Substitutions in a minibinder against an SRPBCC family protein

The target is an SRPBCC family protein from Bacteroidota.

Target sequence: MKSVITTMTINAPSDKVWGVIAKANGLEKWFSAIEKCELDGPAGPGAKRVCTTFQGNVLEETILAVDNDAMVFQYSIDRQDMLPTKDVLGTIHVTRLSDSETNVTWLANYNLLDQSMEQVVSSALDQLYQGGIKGIEDLINN

Starting binder sequence: MKEIRKFGPDIVLVLVKKGGKLIANIFRQNEDGSMEVDNVDVDKADELTEEIKEKILEVLKKYGDIEDVTFEVIER

Predicted structure:
């Protein structure tokens, strides 16, 4: 199984950063690749999330964990047409650095459908996650 | 099954079973604010065996004096 780990320090209080992530919906407000995001029911384990990108890709996801004490958010991608991956598990961990600075770590675990695509997939995920984390910072501060 | 556990202020273990796979992710925040992540993943693992617990504990020991960990695995 492959992994991608993206960590960024952002200028925002950790409770606000966690509040954005823990909602599990509203990705279109901060994640620039996402045109539409729909969450079926309350944000919690078992909830289904469907995201559509501006390129028309669809990601069907299940929320697996929303742990407020550890500030850990976890989801699976059950079906997608954006990247040649399967068995995708996404984990976001929020860590307080100070009253005004937060680490956000976005981890993907996955299998490749095409082993020749390893670098393309890892680079694409890292770029997406950097943009997403920056988008959270922008949402909070603007 | 999900288990999320903190070991002091710096280490978080995230243990997930999905589709017959068991994945343990260990997050450690360094003193400079950087994050280290380790994975223990097992295909076709229906339960947390002693071998898998030992692998997770071995990774945890890299980060501190974690001698033993009691795991509770709840399948729902």
């Amino acid at each position: 199984m492959k992994s991608v780990i993206t960590t960024m320090t952002i200028n925002a209080p950790s409770d606000k950063v966690w509040g954005v992530i823990a909602k599990a919906n509203g990705l279109e407000k901060w994640f620039s690749a996402i045109e539409k995001c729909e969450l079926d029911g309350p944000a919690g384990p078992g909830a289904k999330r469907v995201c559509t990108t501006f390129q028309g890709n669809v990601l069907e996801e299940t929320i697996l964990a929303v742990d407020n004490d550890a500030m850990v958010f976890q989801y699976s991608i059950d079906r997608q047409d954006m990247l040649p991956t399967k068995d995708v598990l996404g984990t976001i961990h929020v860590t307080r650095l100070s009253d005004s600075e937060t680490n956000v770590t976005w981890l993907a675990n996955y299998n490749l459908l095409d082993q020749s695509m390893e670098q393309v997939v890892s680079s694409a995920l890292d770029q997406l996650y950097q943009g997403g984390i920056k988008g959270i910072e922008d949402l909070i501060n603007n | 099954m999900k288990e999320i556990r903190k070991f002091g202020p710096d280490i978080v273990l995230v243990l997930v079973k999905k589709g017959g796979k068991l994945i343990a992710n260990i997050f450690r925040q360094n003193e400079d604010g950087s994050m280290e992540v380790d994975n223990v993943d097992v295909d076709k693992a229906d339960e947390l065996t002693e071998e898998i617990k030992e692998k997770i504990l071995e990774v945890l020991k890299k980060y501190g004096d974690i001698e033993d960990v009691t795991f509770e695995v709840i399948e729902r």

Every structure and outcome here comes from a model's prediction, and none from an experiment.

Q: Binder residue M35 rests against target residues T7, T95 and T105. What does M35→Y do?

A: It is predicted to be severely damaging, leaving no reliable complex. A rigid ring may not fit among threonines that accommodate flexible methionine. The starting design remains the current lead.

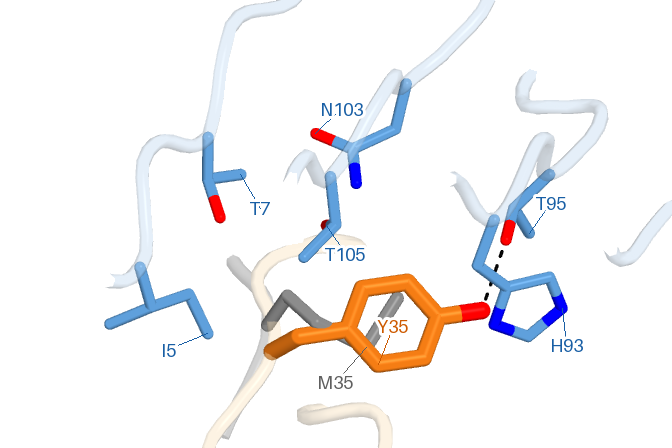
M35→Y near target T7, T95 and T105, with the old side chain gray, the new one orange and target residues blue. Only one of the repeated predictions is pictured each time, with dashes for its possible hydrogen bonds; the text goes by what most predictions agree on, which may be fewer bonds.

Q: Binder K18 touches target S76, F27 covers T91, H93, T105 and L107, Q29 meets T95, and G33's backbone hydrogen-bonds to N103. What about K18→D/F27→E/Q29→E/G33→A?

A: By the model, this design is far less likely to bind. Trading a broad aromatic contact for a charge is a plausible cause, though any of the four could contribute.

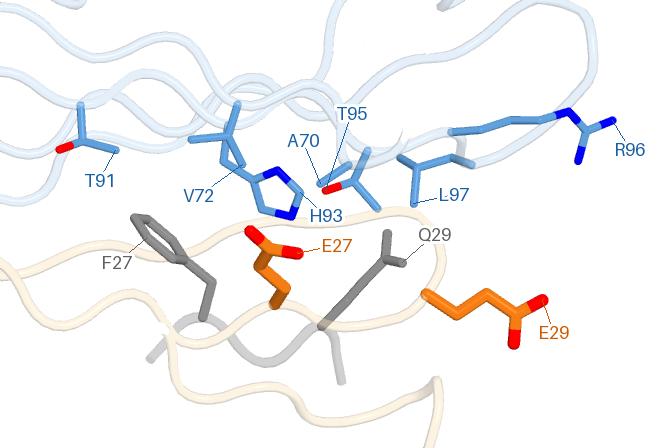
F27→E and Q29→E near target T91, H93 and T95.

Q: Next comes K6→R/V14→M/I23→M/Q29→E. These binder positions touch, respectively, target D69 and A70; V72; M1, L89 and N109; and T95. How does it fare?

A: Predicted binding is much weaker, with no settled placement. The methionines may crowd spaces suited to shorter, branched residues, but their effect cannot be separated.

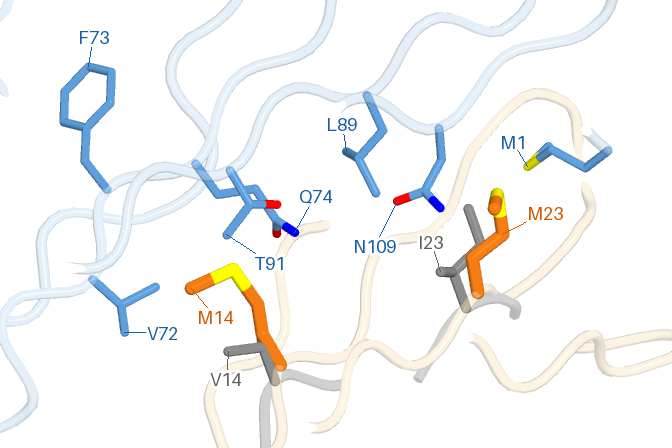
V14→M and I23→M near target M1, V72 and L89.

Q: Binder I4 lies against target D67 and V72, S34 grazes N103, and F27 and M35 share T105. What follows from I4→L/F27→Y/S34→Q/M35→F?

A: The model finds binding far less likely. A ring at 35 is suspect, given the tyrosine result, though it has company here.

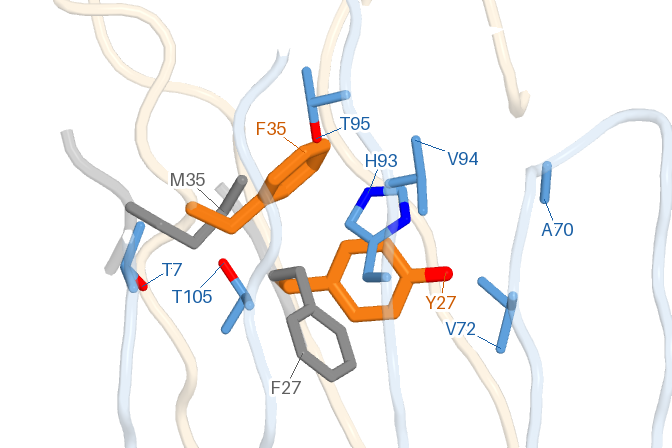
F27→Y and M35→F near target T7, H93, T95 and T105.

Q: Binder V37 sits on target I5. What happens with V37→I?

A: The substitution is predicted to be highly damaging, and no dependable complex emerges. Isoleucine adds just one carbon, so space here may be tight.

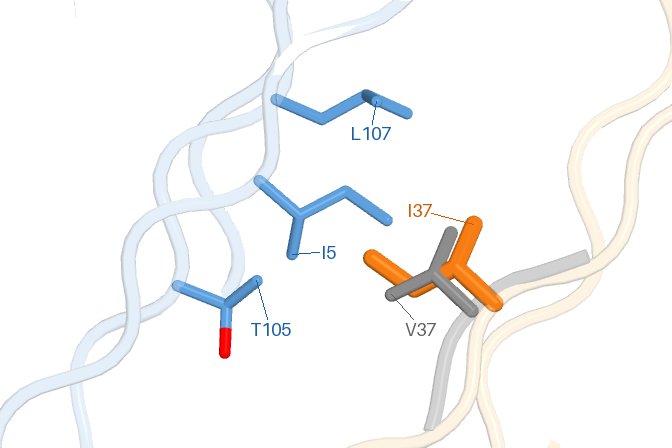
V37→I beside target I5, T105 and L107.

Q: What about I4→A, at the binder residue touching target D67 and V72?

A: This design is predicted to bind far more weakly. Alanine is probably too short to preserve the hydrophobic contact with V72.

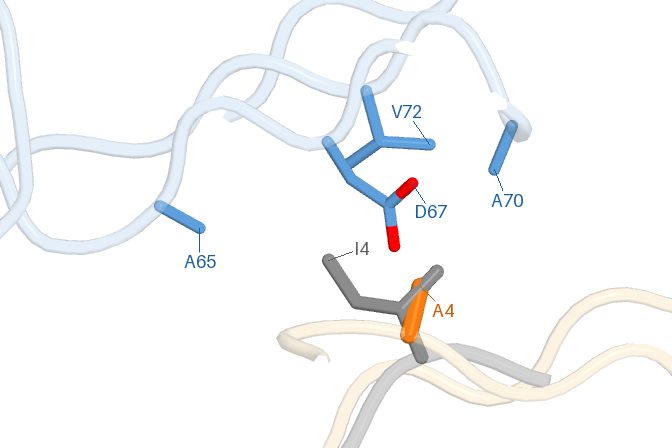
I4→A beside target D67 and V72.

Q: Binder V16 contacts target Q74 and L89. How does V16→N compare?

A: It is more likely to bind, by the model, and becomes the current lead. N16 hydrogen-bonds to Q74, while binder K18 gains contact with target D87, V88 and L89. Pairing amide with amide probably satisfies a polar group that valine could only cover.

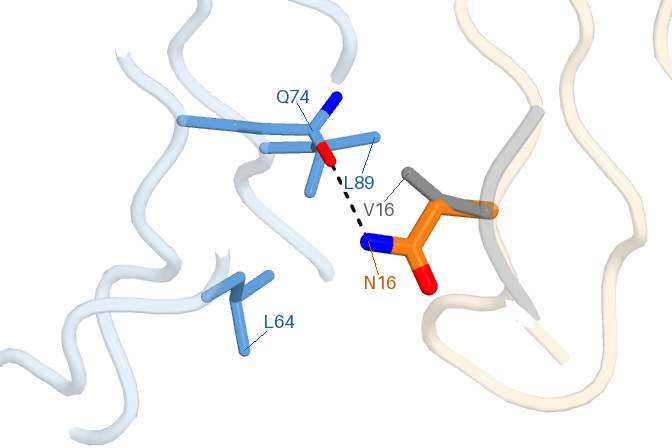
V16→N beside target Q74 and L89.

Q: Binder N25 touches target L107 and hydrogen-bonds to N109, while I4 meets D67 and V72. What comes of I4→Y/N25→W?

A: The pair is predicted to be very damaging, with no credible pose. Either ring could be too bulky, and tryptophan gives up the amide that bonded to N109.

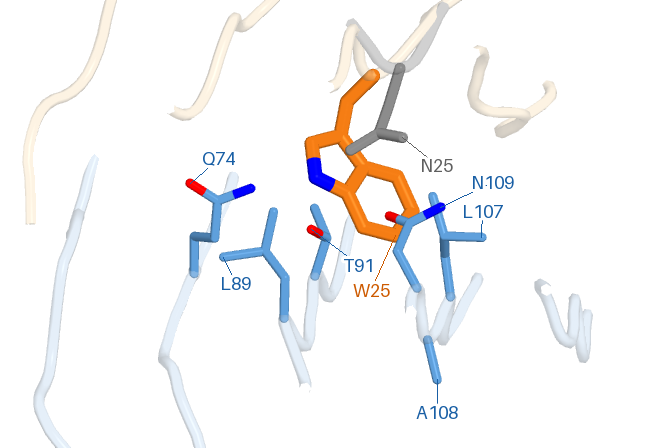
N25→W near target L89, L107 and N109.

Q: Consider I4→L/D41→E/D43→Y/D46→G. Besides binder I4 on target D67 and V72, D41 brushes M1, while D43 and D46 have no lasting target contact. What is the result?

A: Much weaker binding is predicted. Leucine branches differently from isoleucine and may fit poorly, although the other substitutions could disturb the binder's own fold.

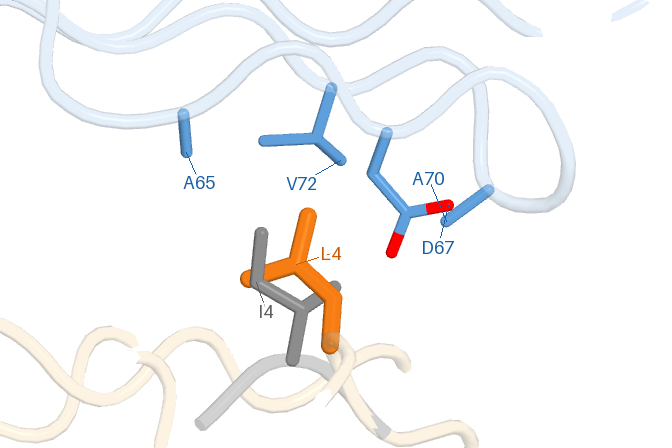
I4→L beside target D67 and V72.

Q: Binder K2 hydrogen-bonds to the backbone of target L64, and M35 now touches T95 and T105. What does K2→V/M35→I do?

A: The pair is predicted to be advantageous and is carried forward. V2 rests on target A65, and I35 meets T7, T95 and N103. Binder V12 gains target A70, while K18 loses S76, D78 and V88. Both new residues branch close to the backbone, which suits strands and may help, but neither is tested alone.

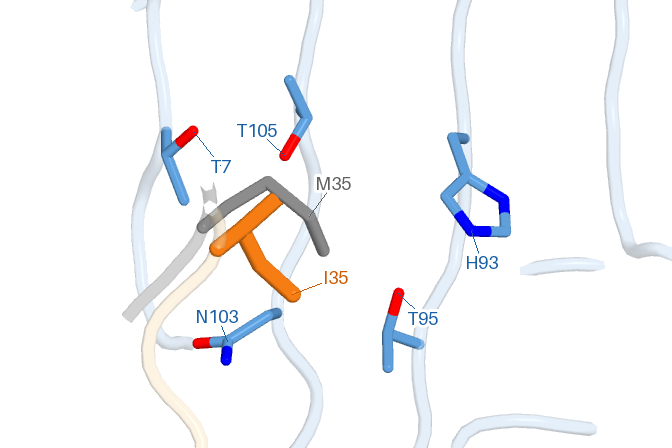
M35→I among target T7, T95 and N103.

Q: Binder Q29 touches target T95 and hydrogen-bonds to R96's backbone, while V2, N16 and I35 contact A65, Q74 and the T95 patch. What about V2→K/N16→V/Q29→I/I35→M?

A: By the model, binding becomes far less likely. This design undoes both earlier gains and amounts to the start plus Q29→I. Unlike the start, it has no reliable pose, so isoleucine may also suit position 29 poorly.

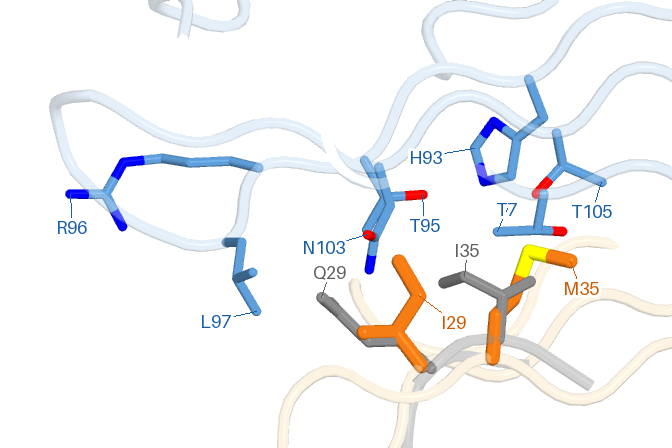
I35→M and Q29→I near target T7, T95 and R96.

Q: Binder K17 has no regular target contact, I23 touches target M1, Q29 meets T95 and R96, and N39 touches L107 and hydrogen-bonds to S3. How does K17→L/I23→V/Q29→L/N39→T fare?

A: It is predicted to bind more tightly and takes over as the current lead. V23 reaches target M1, L89 and N109, L29 keeps T95, T39 only skims N109, and L17 stays clear. Binder V2, N16 and I35 gain target L64, L89 and T105 respectively, while V12 and K18 lose contacts. Better packing may outweigh the lost hydrogen bonds, though no one substitution can be credited.

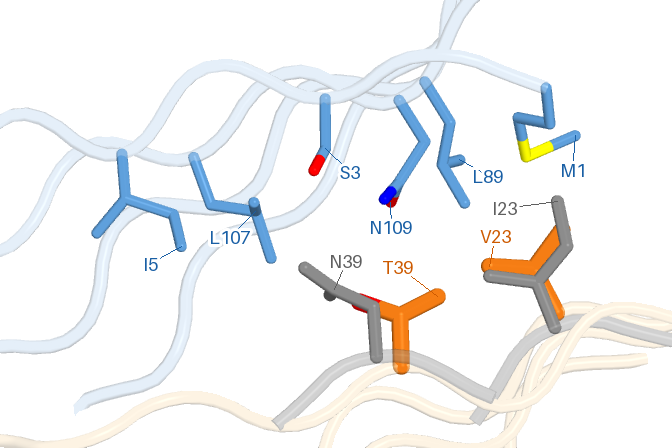
I23→V and N39→T near target M1, S3, L89 and N109.

Q: Binder V23 lies against target M1, L89 and N109. What does V23→I change?

A: It is predicted to be tolerated, with essentially no difference, and the current lead keeps valine. Isoleucine touches the same residues, suggesting that the previous gain came from the other substitutions.

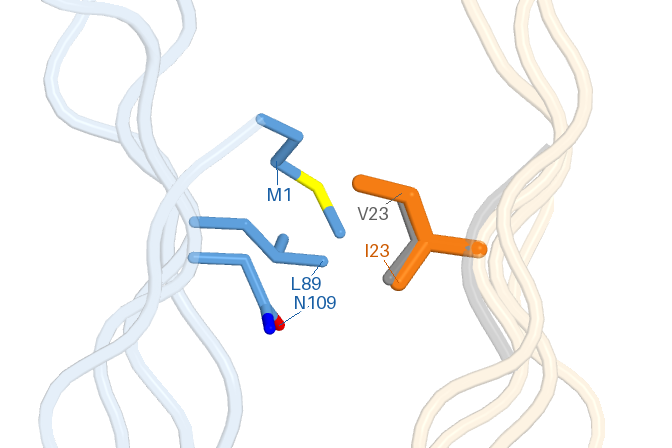
V23→I beside target M1, L89 and N109.

Q: Binder N25 bonds to target N109, F27 spans T91, H93, T105 and L107, V37 touches I5 and L107, and D41 meets M1. What about N25→D/F27→N/V37→L/D41→G?

A: The prediction is for far weaker binding, with no consistent complex. Removing the ring at 27 and enlarging position 37 are both plausible causes.

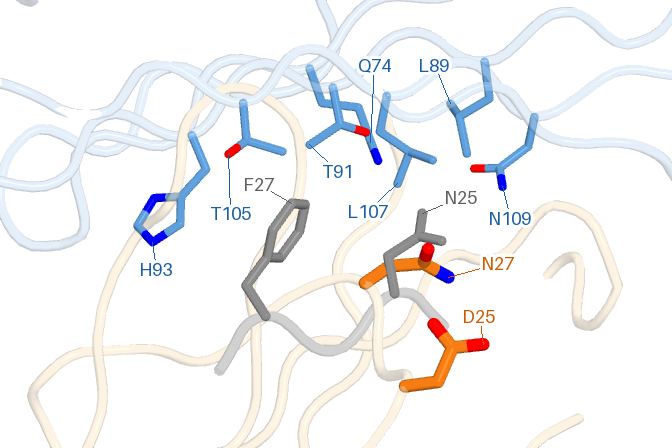
N25→D and F27→N near target H93, L107 and N109.

Q: Binder K21 touches target D87, and E36 has no stable target contact. What follows from K21→L/E36→Q?

A: This design is about as likely to bind, by the model, and is not kept. L21 touches target M1 and D87, Q36 stays clear, and binder K18 bonds with target S76 and D78. Why the added contacts bring no gain is unclear.

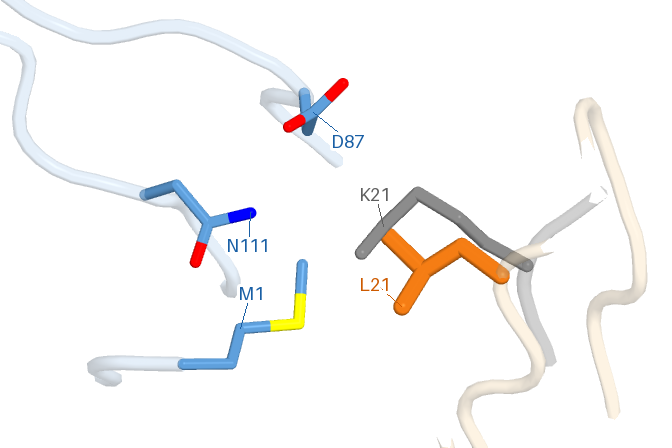
K21→L beside target M1 and D87.

Q: Binder I4 still rests on target D67 and V72. What does I4→E do?

A: It is predicted to be strongly damaging. Glutamate would put a negative charge beside D67 and, like alanine, probably sacrifices the hydrophobic fit against V72.

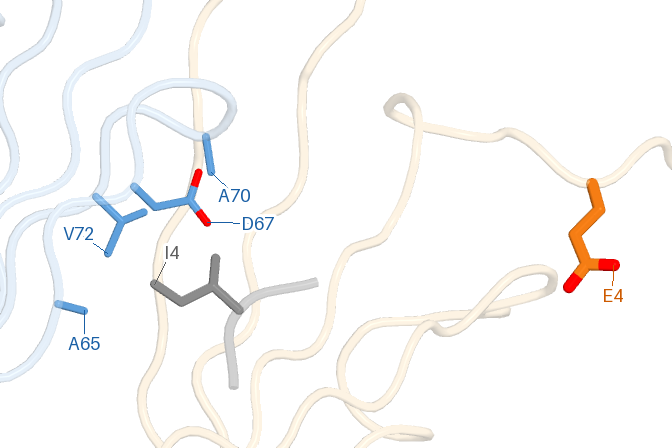
I4→E beside target D67 and V72.

Q: Binder K18 grazes target L64 and S76, K21 touches D87, and R28 and I74 make no sustained target contact. How does K18→R/K21→L/R28→K/I74→T compare?

A: Tighter binding is predicted, making this the current lead. R18 lies against target L64, hydrogen-bonds to S76 and forms a salt bridge with D78. L21 adds target M1, while K28 and T74 stay clear. Since K21→L brought no gain alongside E36→Q, arginine's long reach and several hydrogen-bond donors are the likeliest explanation, though it is not isolated.

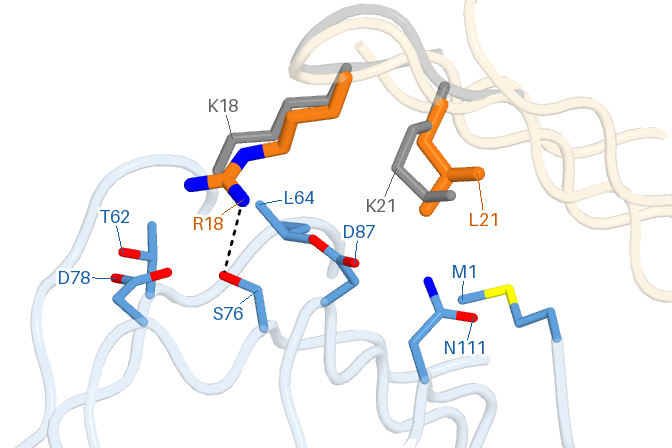
K18→R and K21→L near target M1, L64, S76, D78 and D87.

Q: Binder L29 rests on target T95, and G33 lightly touches L97 and N103. What comes of L29→E/G33→Y?

A: The model makes binding much less likely and finds no convincing pose. Glutamate may pack poorly on T95, or the binder's backbone may need glycine's flexibility at 33. Neither is tested alone.

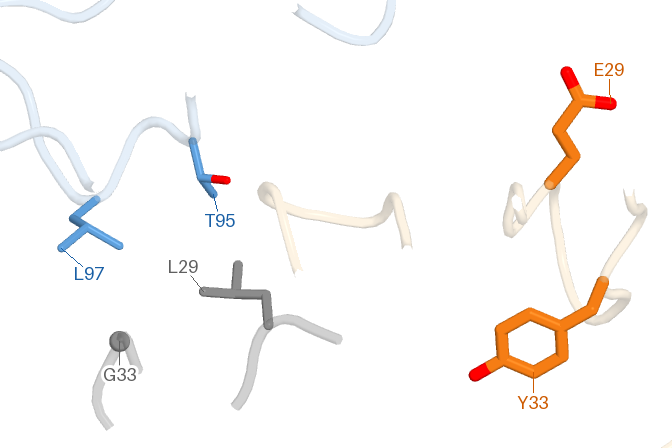
L29→E and G33→Y near target T95 and L97.

The best design overall is the one made by K18→R/K21→L/R28→K/I74→T, which also carries V16→N, K2→V/M35→I and K17→L/I23→V/Q29→L/N39→T. Its interface is confidently modelled, and it is predicted to be far more likely to bind than the start.

Final binder sequence: MVEIRKFGPDIVLVLNLRGGLLVANIFKLNEDGSIEVDTVDVDKADELTEEIKEKILEVLKKYGDIEDVTFEVTER

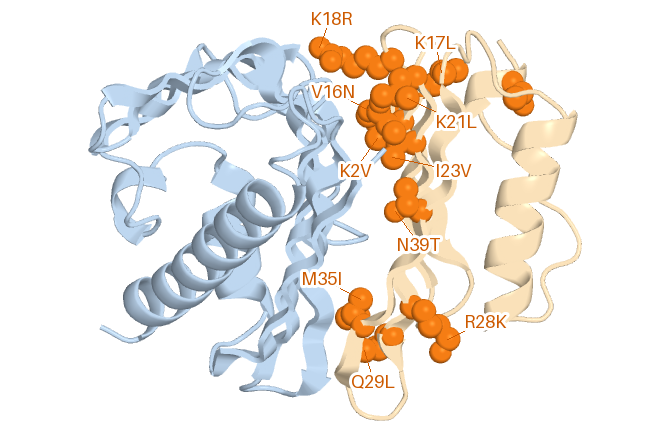
The whole final complex, with the target pale blue, the binder pale orange and side chains that differ from the start as orange spheres.

The predictions favor binder strands that lay closely fitted hydrophobic side chains across the target's sheet. The clearest preferences are isoleucine at binder position 4, against target V72, and valine at 37, against I5 and L107. Valine or isoleucine serves at 23. Support for V2 on target A65, L29 and I35 around the threonine patch, and F27 across T91, H93, T105 and L107 comes only from combined substitutions.

Polar target residues favor matching partners: binder N16 for target Q74, probably R18 for S76 and D78, and the retained N25 for N109. The predictions argue against alanine or glutamate at binder position 4, tyrosine at 35 and even slight extra bulk at 37. Glutamate at 29 and replacements for F27 or G33 also call for caution, though they appear only alongside other changes.